Nanobody design against a putative pyridoxamine 5'-phosphate oxidase domain

The target is a pyridoxamine 5'-phosphate oxidase putative domain-containing protein from Nocardioidaceae.

Target sequence: MTAALVAESARRSRVCWLSYAYDEAGDRVRVEGRLVWHLWHEDALVVLSCPGPAEQVLPGIDRTGRVEVTMRSKDTKGRLLTWTGMVEVVEVGTASWSGHVEALLGVRLNLPDVDAAREDWAEHGIIVRIRPLPAPVG

Starting nanobody, numbered sequentially along the chain: QVQLVETGGGLVQAGGSLRLSCATSGFTYSFYVQGWYRQAPGKERELVASITDDGTTNYADSVKGRFTISRDNAKNTISLEMNSLKPDDTAVYYCNISPIGNDEYQNWGQGTQVTVSS

A model of the two together, with the target as the first chain:
């Protein structure tokens, strides 16, 4: 699995499926095959989680260190590509947060009020960067 | 207000074909998934097929190769082409739309009956 195939597949898609686990009140909770929209930005898959009827919610994404990402590959068959990524939470109030918000707003269609979204994401949202790890052989 | 209208259900013999349609209106989602679910008597509702706003499809294993979901963006309509129908496909089929990644805000049609006789 090459890093170039991962990056190009992520650029050519707007959705992927995430699988991960996190600890909640002493229990190990699994999220399996959760469909999300994403953006490939600065060599990482960027995903927003924010409560609300028009938003996506990824429970525990800020409490997991690793995620399996499945997406359609860019090759001619469009086969599913699964890779493991490291999760990094983007800290609200930083220049990095602001840059990621603007990149996400740039691809978010049909938002009626961009300024309200920016404020809502800062107050209630989580932005993660998911960076590819080397795939296991096979 | 989101509205979903299913059409195309009916009675068909095993081995036959049927095409369902669902017209959807009144939503403003940026990124969304539309799909067909089915529920047979005494069973839980299950996903049959889904398609995202950008055309990414997903199918239940039990229908792969027999069913095809498609989307007409101009009419906000999805269709389910069902071939090689079996009695086990008998169910009420429901159309659905939801924002990607948010299962709590799902919108359902009233359903259309598909009955496959032997």

All structures and binding outcomes here are computer predictions, not measurements.

Step 1. Q: Does p.Ile100Tyr confer improved recognition of the target? A: No, predicted recognition worsens sharply. In the starting nanobody, Ile100 of CDR3 rests against the target's strand residues Leu35, Val36 and Trp37. With tyrosine, no reliable placement of the binder emerges. This greasy patch probably suits a compact aliphatic side chain better than a long ring with a polar tip. The starting design remains the template, the best design so far.

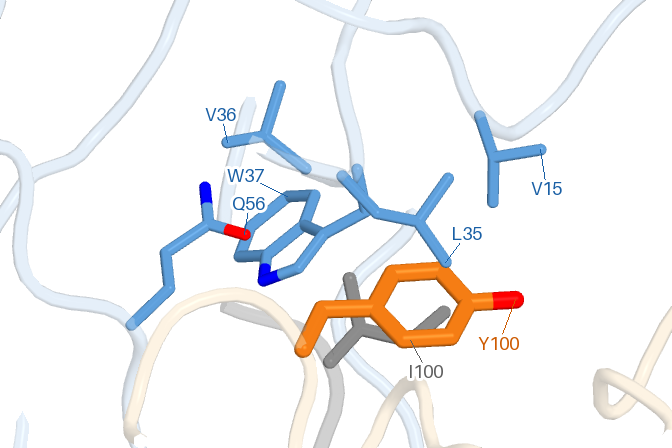
The p.Ile100Tyr swap near target Leu35, Val36 and Trp37, with the old side chain gray, the new one orange and target residues blue. In every panel, a dashed line is a polar contact in that particular model; some don't hold up in repeat predictions, and the text doesn't count them.

Step 2. Q: Does p.Tyr105Thr improve binding, or is it a liability? A: It improves predicted binding. The binder's Tyr105, in CDR3, lies against Gly52 and Pro53 in a target loop. Threonine gives up that packing and hydrogen-bonds to the Pro53 backbone. The gain may come from the new bond, from shedding a bulky ring, or both. Thr105 joins the template.

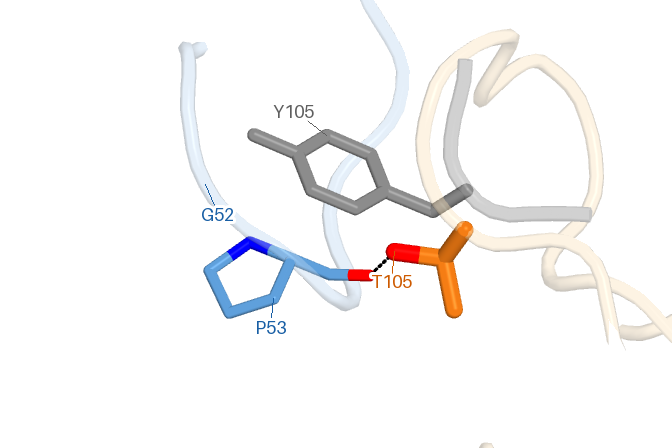
The p.Tyr105Thr swap beside target Gly52 and Pro53.

Step 3. Q: Is p.Tyr29Phe likely to strengthen binding? A: No, it is predicted to weaken it greatly. Tyr29 in the binder's CDR1 only grazes the target's Ala54 and Asn110, yet removing its hydroxyl leaves the complex without a dependable modelled arrangement. Such faint contacts do not explain so large a loss. The template keeps Tyr29.

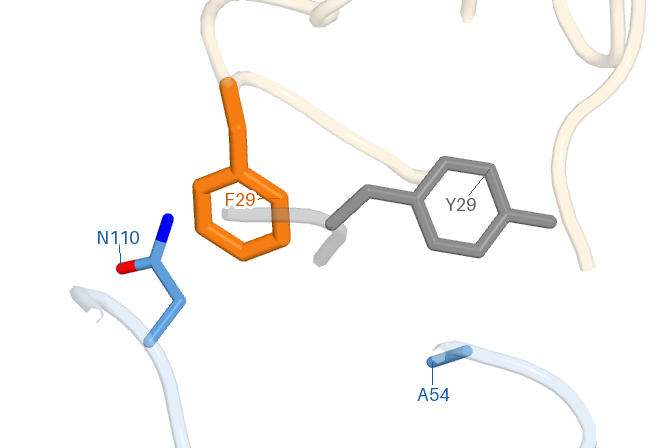
The p.Tyr29Phe variant laid onto the earlier design's pose, near target Ala54 and Asn110.

Step 4. Q: Does p.Pro99Leu give better recognition of the target? A: No, modelled recognition is far poorer. Proline and leucine at this CDR3 position both touch the target's Ala54, but other contacts disappear: binder Ser30 no longer lies against target Arg108, Ile100 leaves target Trp37, and Asn102 loses its hydrogen bond to the target's Pro53 backbone. Proline restricts backbone motion, so it plausibly holds CDR3 in a shape that positions its neighbours. Pro99 stays.

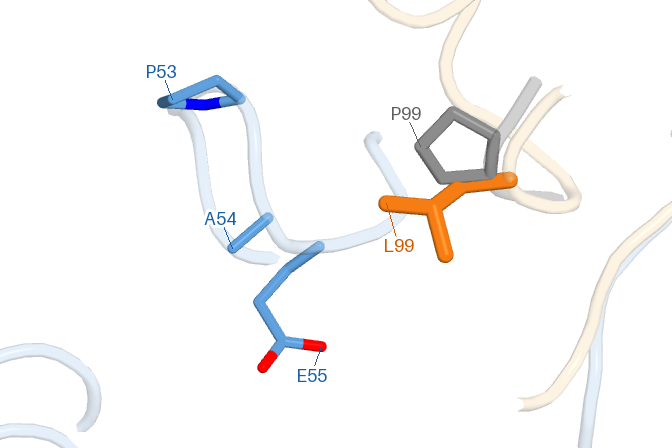
The p.Pro99Leu swap beside target Pro53, Ala54 and Glu55.

Step 5. Q: Is p.Thr57Trp a help to binding or a liability? A: It is predicted to help. In the current template, Thr57 of CDR2 makes only slight contact with the target's Arg72. Tryptophan lies against that arginine and hydrogen-bonds to it through its own backbone, while binder Thr56 also gains contact with it. A broad aromatic ring is a natural partner for arginine's flat, positively charged end, which may account for the gain. Trp57 is carried forward.

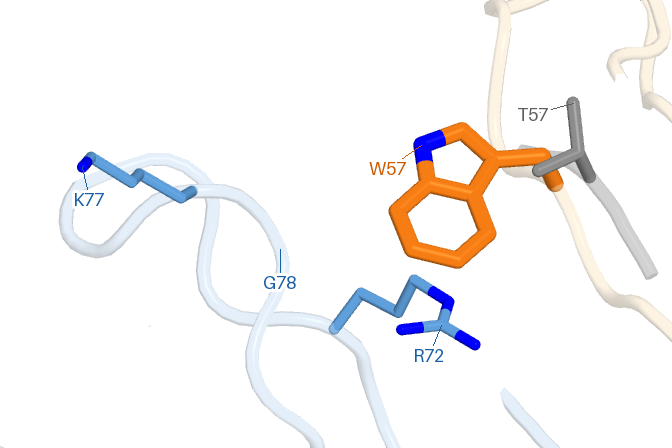
The p.Thr57Trp swap with target Arg72, Lys77 and Gly78.

Step 6. Q: Is p.Thr56Tyr likely to tighten binding? A: No, the prediction is much weaker binding. The binder's Thr56, in CDR2, sits against target Val15, Trp17 and Arg72. Tyrosine keeps the last two but loses Val15. Although binder Tyr29 gains contact with target Ala54, binder Val33, Thr52 and Asn58 part from target Leu35, Val15 and Trp17, respectively. The ring seems too large, pushing nearby residues off the target's strands. The template is unchanged.

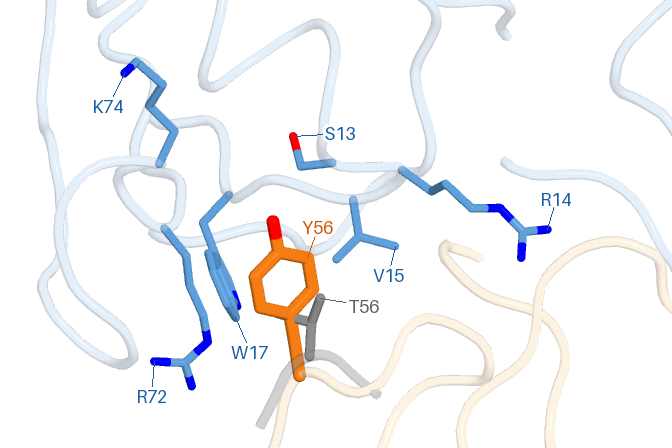
The p.Thr56Tyr swap among target Val15, Trp17, Arg72 and Lys74.

Step 7. Q: Does p.Phe31Glu confer improved recognition of the target? A: No, computed recognition falls steeply. Phe31 in the binder's CDR1 nestles among target Arg14, Trp37, Val107 and Arg108, and the glutamate variant cannot be placed with confidence. The nearby arginines might seem to invite an acid, but the site apparently needs a nonpolar ring to cover the tryptophan and valine. Phe31 is retained.

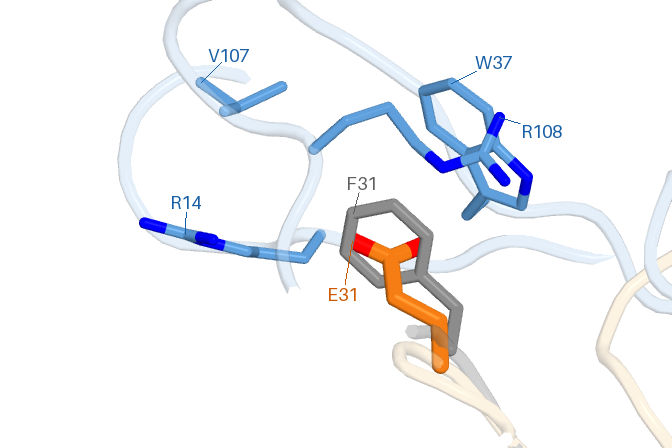
The p.Phe31Glu variant laid onto the earlier design's pose, among target Arg14, Trp37, Val107 and Arg108.

Step 8. Q: Does p.Asp103Asn improve binding, or is it a liability? A: It's a predicted liability. Asp103 in the binder's CDR3 forms a salt bridge with the target's Arg34. Asparagine, similar in shape but uncharged, hardly reaches that arginine, and the backbone of binder Gly101 loses its hydrogen bond to it too. The negative charge probably holds Arg34 where both binder residues can engage it. Asp103 stays.

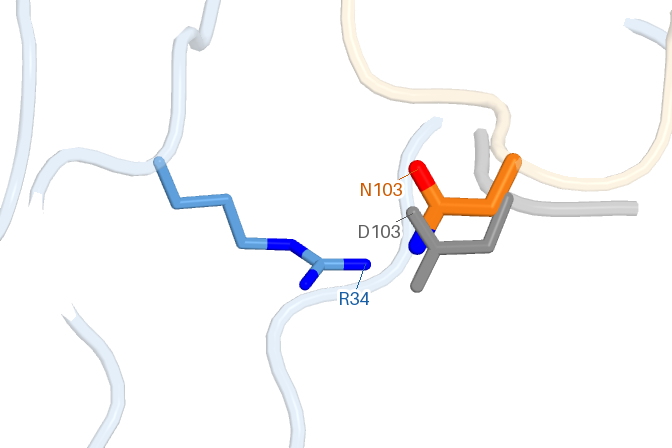
The p.Asp103Asn swap facing target Arg34.

Step 9. Q: Is p.Trp57Glu likely to strengthen binding? A: No, it probably weakens it, according to the model. Glutamate keeps this CDR2 position's backbone hydrogen bond to target Arg72, but loses tryptophan's packing and forms no salt bridge in exchange. The backbone of binder Tyr29 also loses a hydrogen bond to target Asn110. Together with step 5, this suggests that a broad surface serves better here than an opposite charge. The template keeps Trp57.

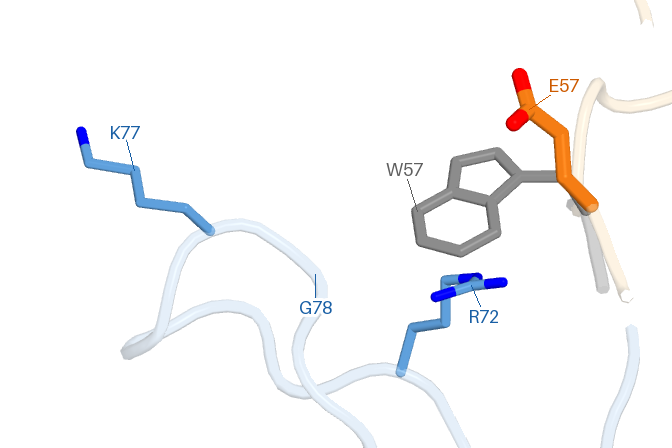
The p.Trp57Glu swap with target Arg72, Lys77 and Gly78.

Step 10. Q: Does p.Asp54Gly improve recognition of the target? A: No, predicted recognition is much worse. The binder's Asp54, in CDR2, leans on the target's Arg14. Glycine leaves almost nothing of that contact, and binder Asn58 comes away from target Trp17. The swap removes an acid from beside an arginine and may also loosen the loop, and either effect could contribute. Asp54 remains.

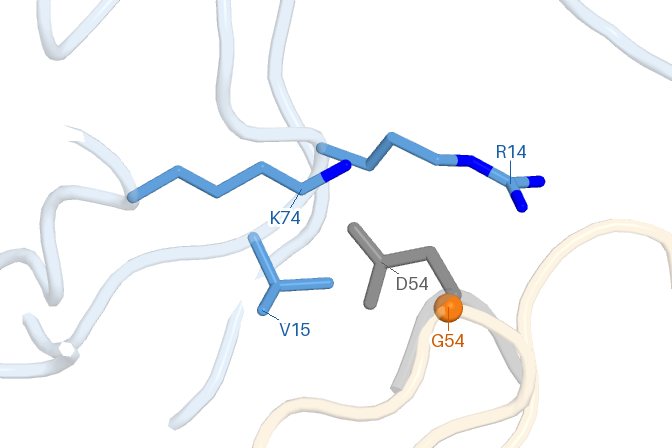
The p.Asp54Gly swap near target Arg14, Val15 and Lys74.

Step 11. Q: Does p.Phe31His benefit binding, or is it a liability? A: It's a serious liability in the prediction. Histidine still touches target Arg14 and Trp37 and hydrogen-bonds to the Val107 backbone, but it loses phenylalanine's packing against Val107 and Arg108. Binder Asp54 and Trp57 gain contact with target Val15 and Gly78, respectively, while binder Thr105 loses its bond to target Pro53. As with glutamate, polarity seems a poor substitute for a hydrophobic ring at this CDR1 position. Phe31 stays.

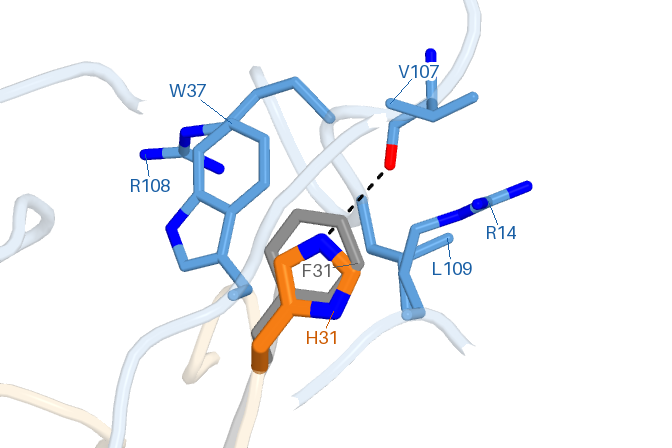
The p.Phe31His swap among target Arg14, Trp37, Val107 and Arg108.

Step 12. Q: Is p.Thr56Ala likely to make binding stronger? A: No, weaker binding is expected. Where the binder's threonine meets target Val15, Trp17 and Arg72, alanine only brushes the first two, and binder Asn58 loses contact with Trp17. Alanine appears too small to fill a CDR2 site that tyrosine seems to overfill. The template keeps Thr56.

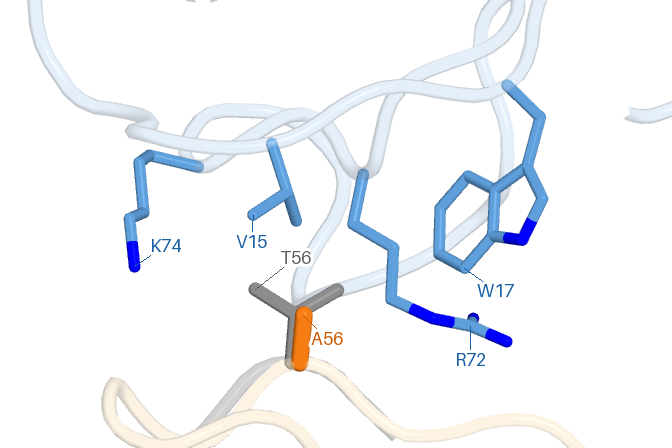
The p.Thr56Ala swap near target Val15, Trp17 and Arg72.

Step 13. Q: Does p.Ser30Asp confer improved recognition of the target? A: Yes, predicted recognition improves. Ser30 in the binder's CDR1 touches target Arg108 and Leu109, hydrogen-bonding to the arginine and to the leucine's backbone. Aspartate forms a salt bridge with Arg108, keeps the Leu109 backbone bond, and reaches target Asn110, bonding to both its backbone and side chain. Packing shifts from Leu109 to Asn110, and binder Tyr29 gives up its backbone bond to Asn110. A carboxylate likely suits this loop because it offers both a positive charge and hydrogen-bond donors. Asp30 enters the template.

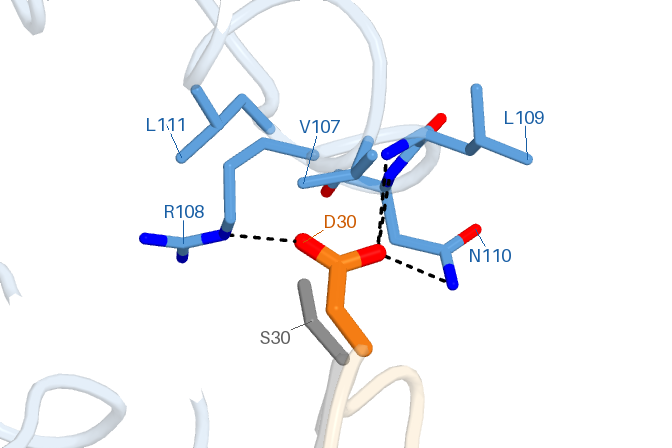
The p.Ser30Asp swap against target Arg108, Leu109 and Asn110.

Step 14. Q: Does p.Thr105Met improve binding, or is it a liability? A: Neither; it's about neutral in the model. Methionine trades threonine's hydrogen bond to the target's Pro53 backbone for packing against Pro53 and Ala54, and binder Asn102 loses its own bond to Pro53. Threonine's bond therefore seems replaceable, and the gain in step 2 may owe something to removing tyrosine's ring from CDR3. Thr105 is kept.

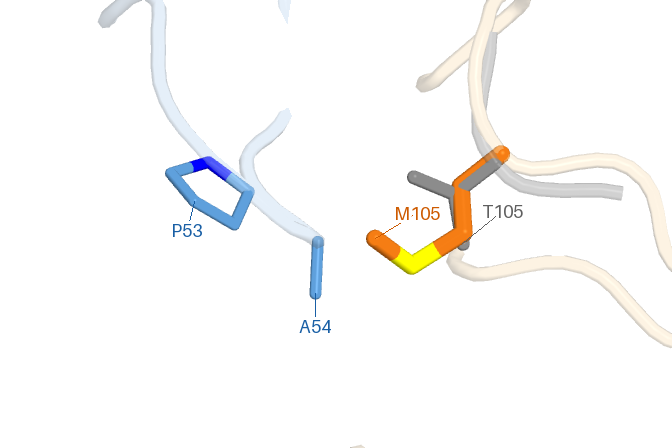
The p.Thr105Met swap beside target Pro53 and Ala54.

Step 15. Q: Is p.Thr56Ile likely to strengthen binding? A: No, it is predicted to be roughly neutral. Isoleucine preserves threonine's contacts with target Val15, Trp17 and Arg72 and extends to Lys74. Binder Trp57 gains contact with target Gly78, while binder Thr52 loses target Leu35. Isoleucine branches close to the backbone, as threonine does, which may explain why it fits this CDR2 site. With no clear gain, Thr56 stays.

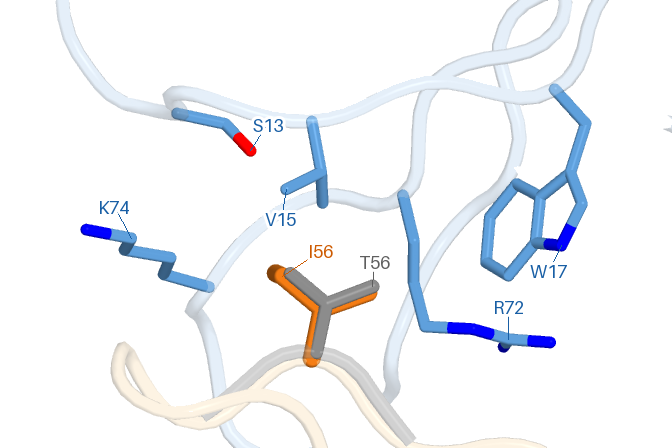
The p.Thr56Ile swap among target Val15, Trp17, Arg72 and Lys74.

Step 16. Q: Does p.Asn102Arg lead to better recognition of the target? A: No, modelled recognition deteriorates markedly. Asn102 in CDR3 hydrogen-bonds to the backbone of target Gly52, Pro53 and Glu55. Arginine keeps the Gly52 and Glu55 bonds and lies along Glu55, but loses Pro53. Binder Thr105 also loses its Pro53 bond, and Pro99 and Thr52 leave target Ala54 and Leu35, respectively. Binder Asp54, Trp57 and Ile100 gain contacts, evidently without compensating. The long side chain probably disturbs the close fit between CDR3 and this target loop. Asn102 remains.

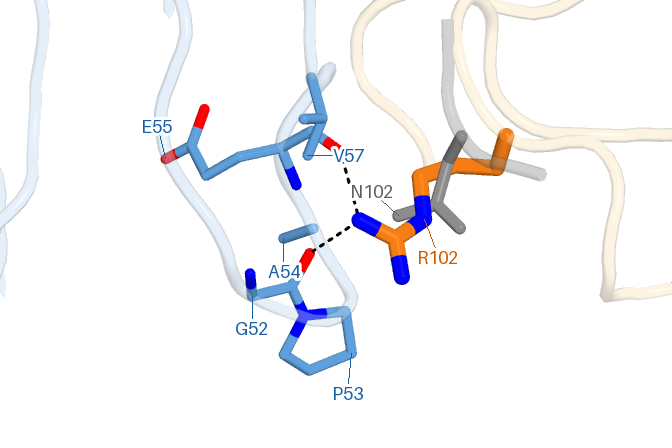
The p.Asn102Arg swap at target Gly52, Pro53, Ala54 and Glu55.

Step 17. Q: Does p.Thr56Val aid binding, or is it a liability? A: Neither; predicted binding is about the same. Valine has threonine's shape with a methyl in place of the hydroxyl, and it likewise meets target Val15, Trp17 and Arg72. Binder Phe31 gains contact with target Arg14 and binder Asp53 forms a salt bridge with it, to no net benefit. Size and branching appear to matter more at position 56 than the hydroxyl. The template is unchanged.

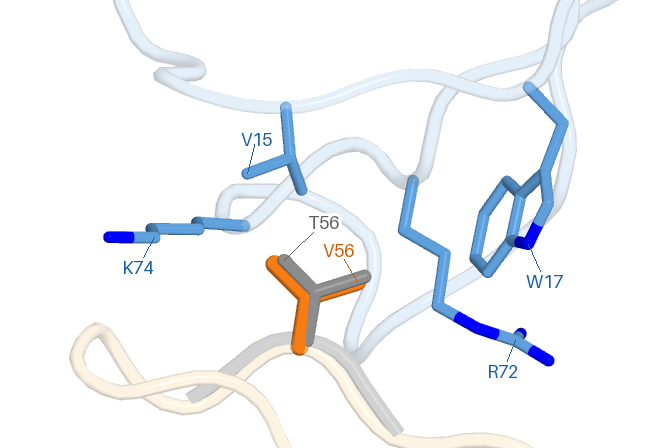
The p.Thr56Val swap among target Val15, Trp17 and Arg72.

Step 18. Q: Is p.Asp30Thr likely to strengthen binding? A: No, it is predicted to weaken it. Threonine behaves much like the original CDR1 serine, touching target Arg108 and Leu109 and hydrogen-bonding to the arginine and the leucine's backbone. Aspartate's salt bridge and its contacts with target Asn110 are gone, supporting the inference that a carboxylate serves this loop better than a hydroxyl. Asp30 stays.

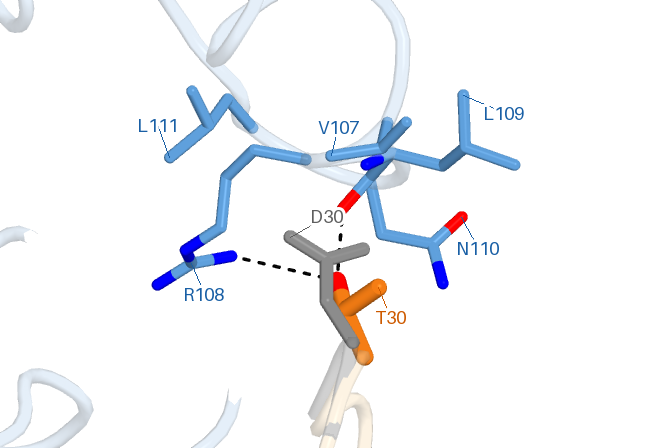
The p.Asp30Thr swap against target Arg108, Leu109 and Asn110.

The best design overall is the template from step 13, carrying p.Ser30Asp, p.Thr57Trp and p.Tyr105Thr. Its interface is modelled with confidence, and it is predicted to bind far better than the starting nanobody.

Final sequence: QVQLVETGGGLVQAGGSLRLSCATSGFTYDFYVQGWYRQAPGKERELVASITDDGTWNYADSVKGRFTISRDNAKNTISLEMNSLKPDDTAVYYCNISPIGNDETQNWGQGTQVTVSS

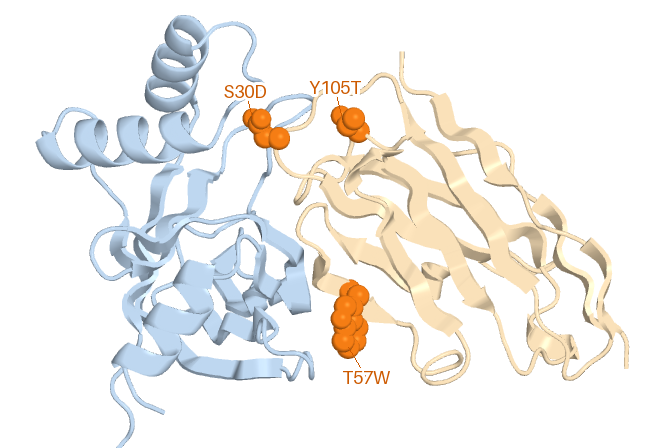
The whole final complex, with the target pale blue, the binder pale orange and side chains that differ from the start as orange spheres.

What does this target want from a binder? The predictions favor hydrophobic cover around its Trp37, supplied by the binder's Phe31 and Ile100. They favor aspartates at binder positions 30, 54 and 103, facing target Arg108, Arg14 and Arg34, respectively, but tryptophan at binder position 57 against target Arg72. Binder position 56 does best with a modest branched side chain, whether threonine, valine or isoleucine, against target Val15 and Trp17. Along the target's Gly52 to Glu55 loop, the predictions favor the binder's Pro99 and Asn102, with threonine or methionine at 105. They also favor keeping the binder's Tyr29, for reasons its contacts leave unclear.

On the binder, the predictions argue against polar replacements at 31, tyrosine at 56, 100 or 105, leucine at 99, arginine at 102, shrinking 54 or 56, and uncharged replacements for the aspartates at 30, 54 and 103. A nearby target arginine is not reason enough to add an acid: predicted binding improves with one at position 30 and worsens at 31 and 57.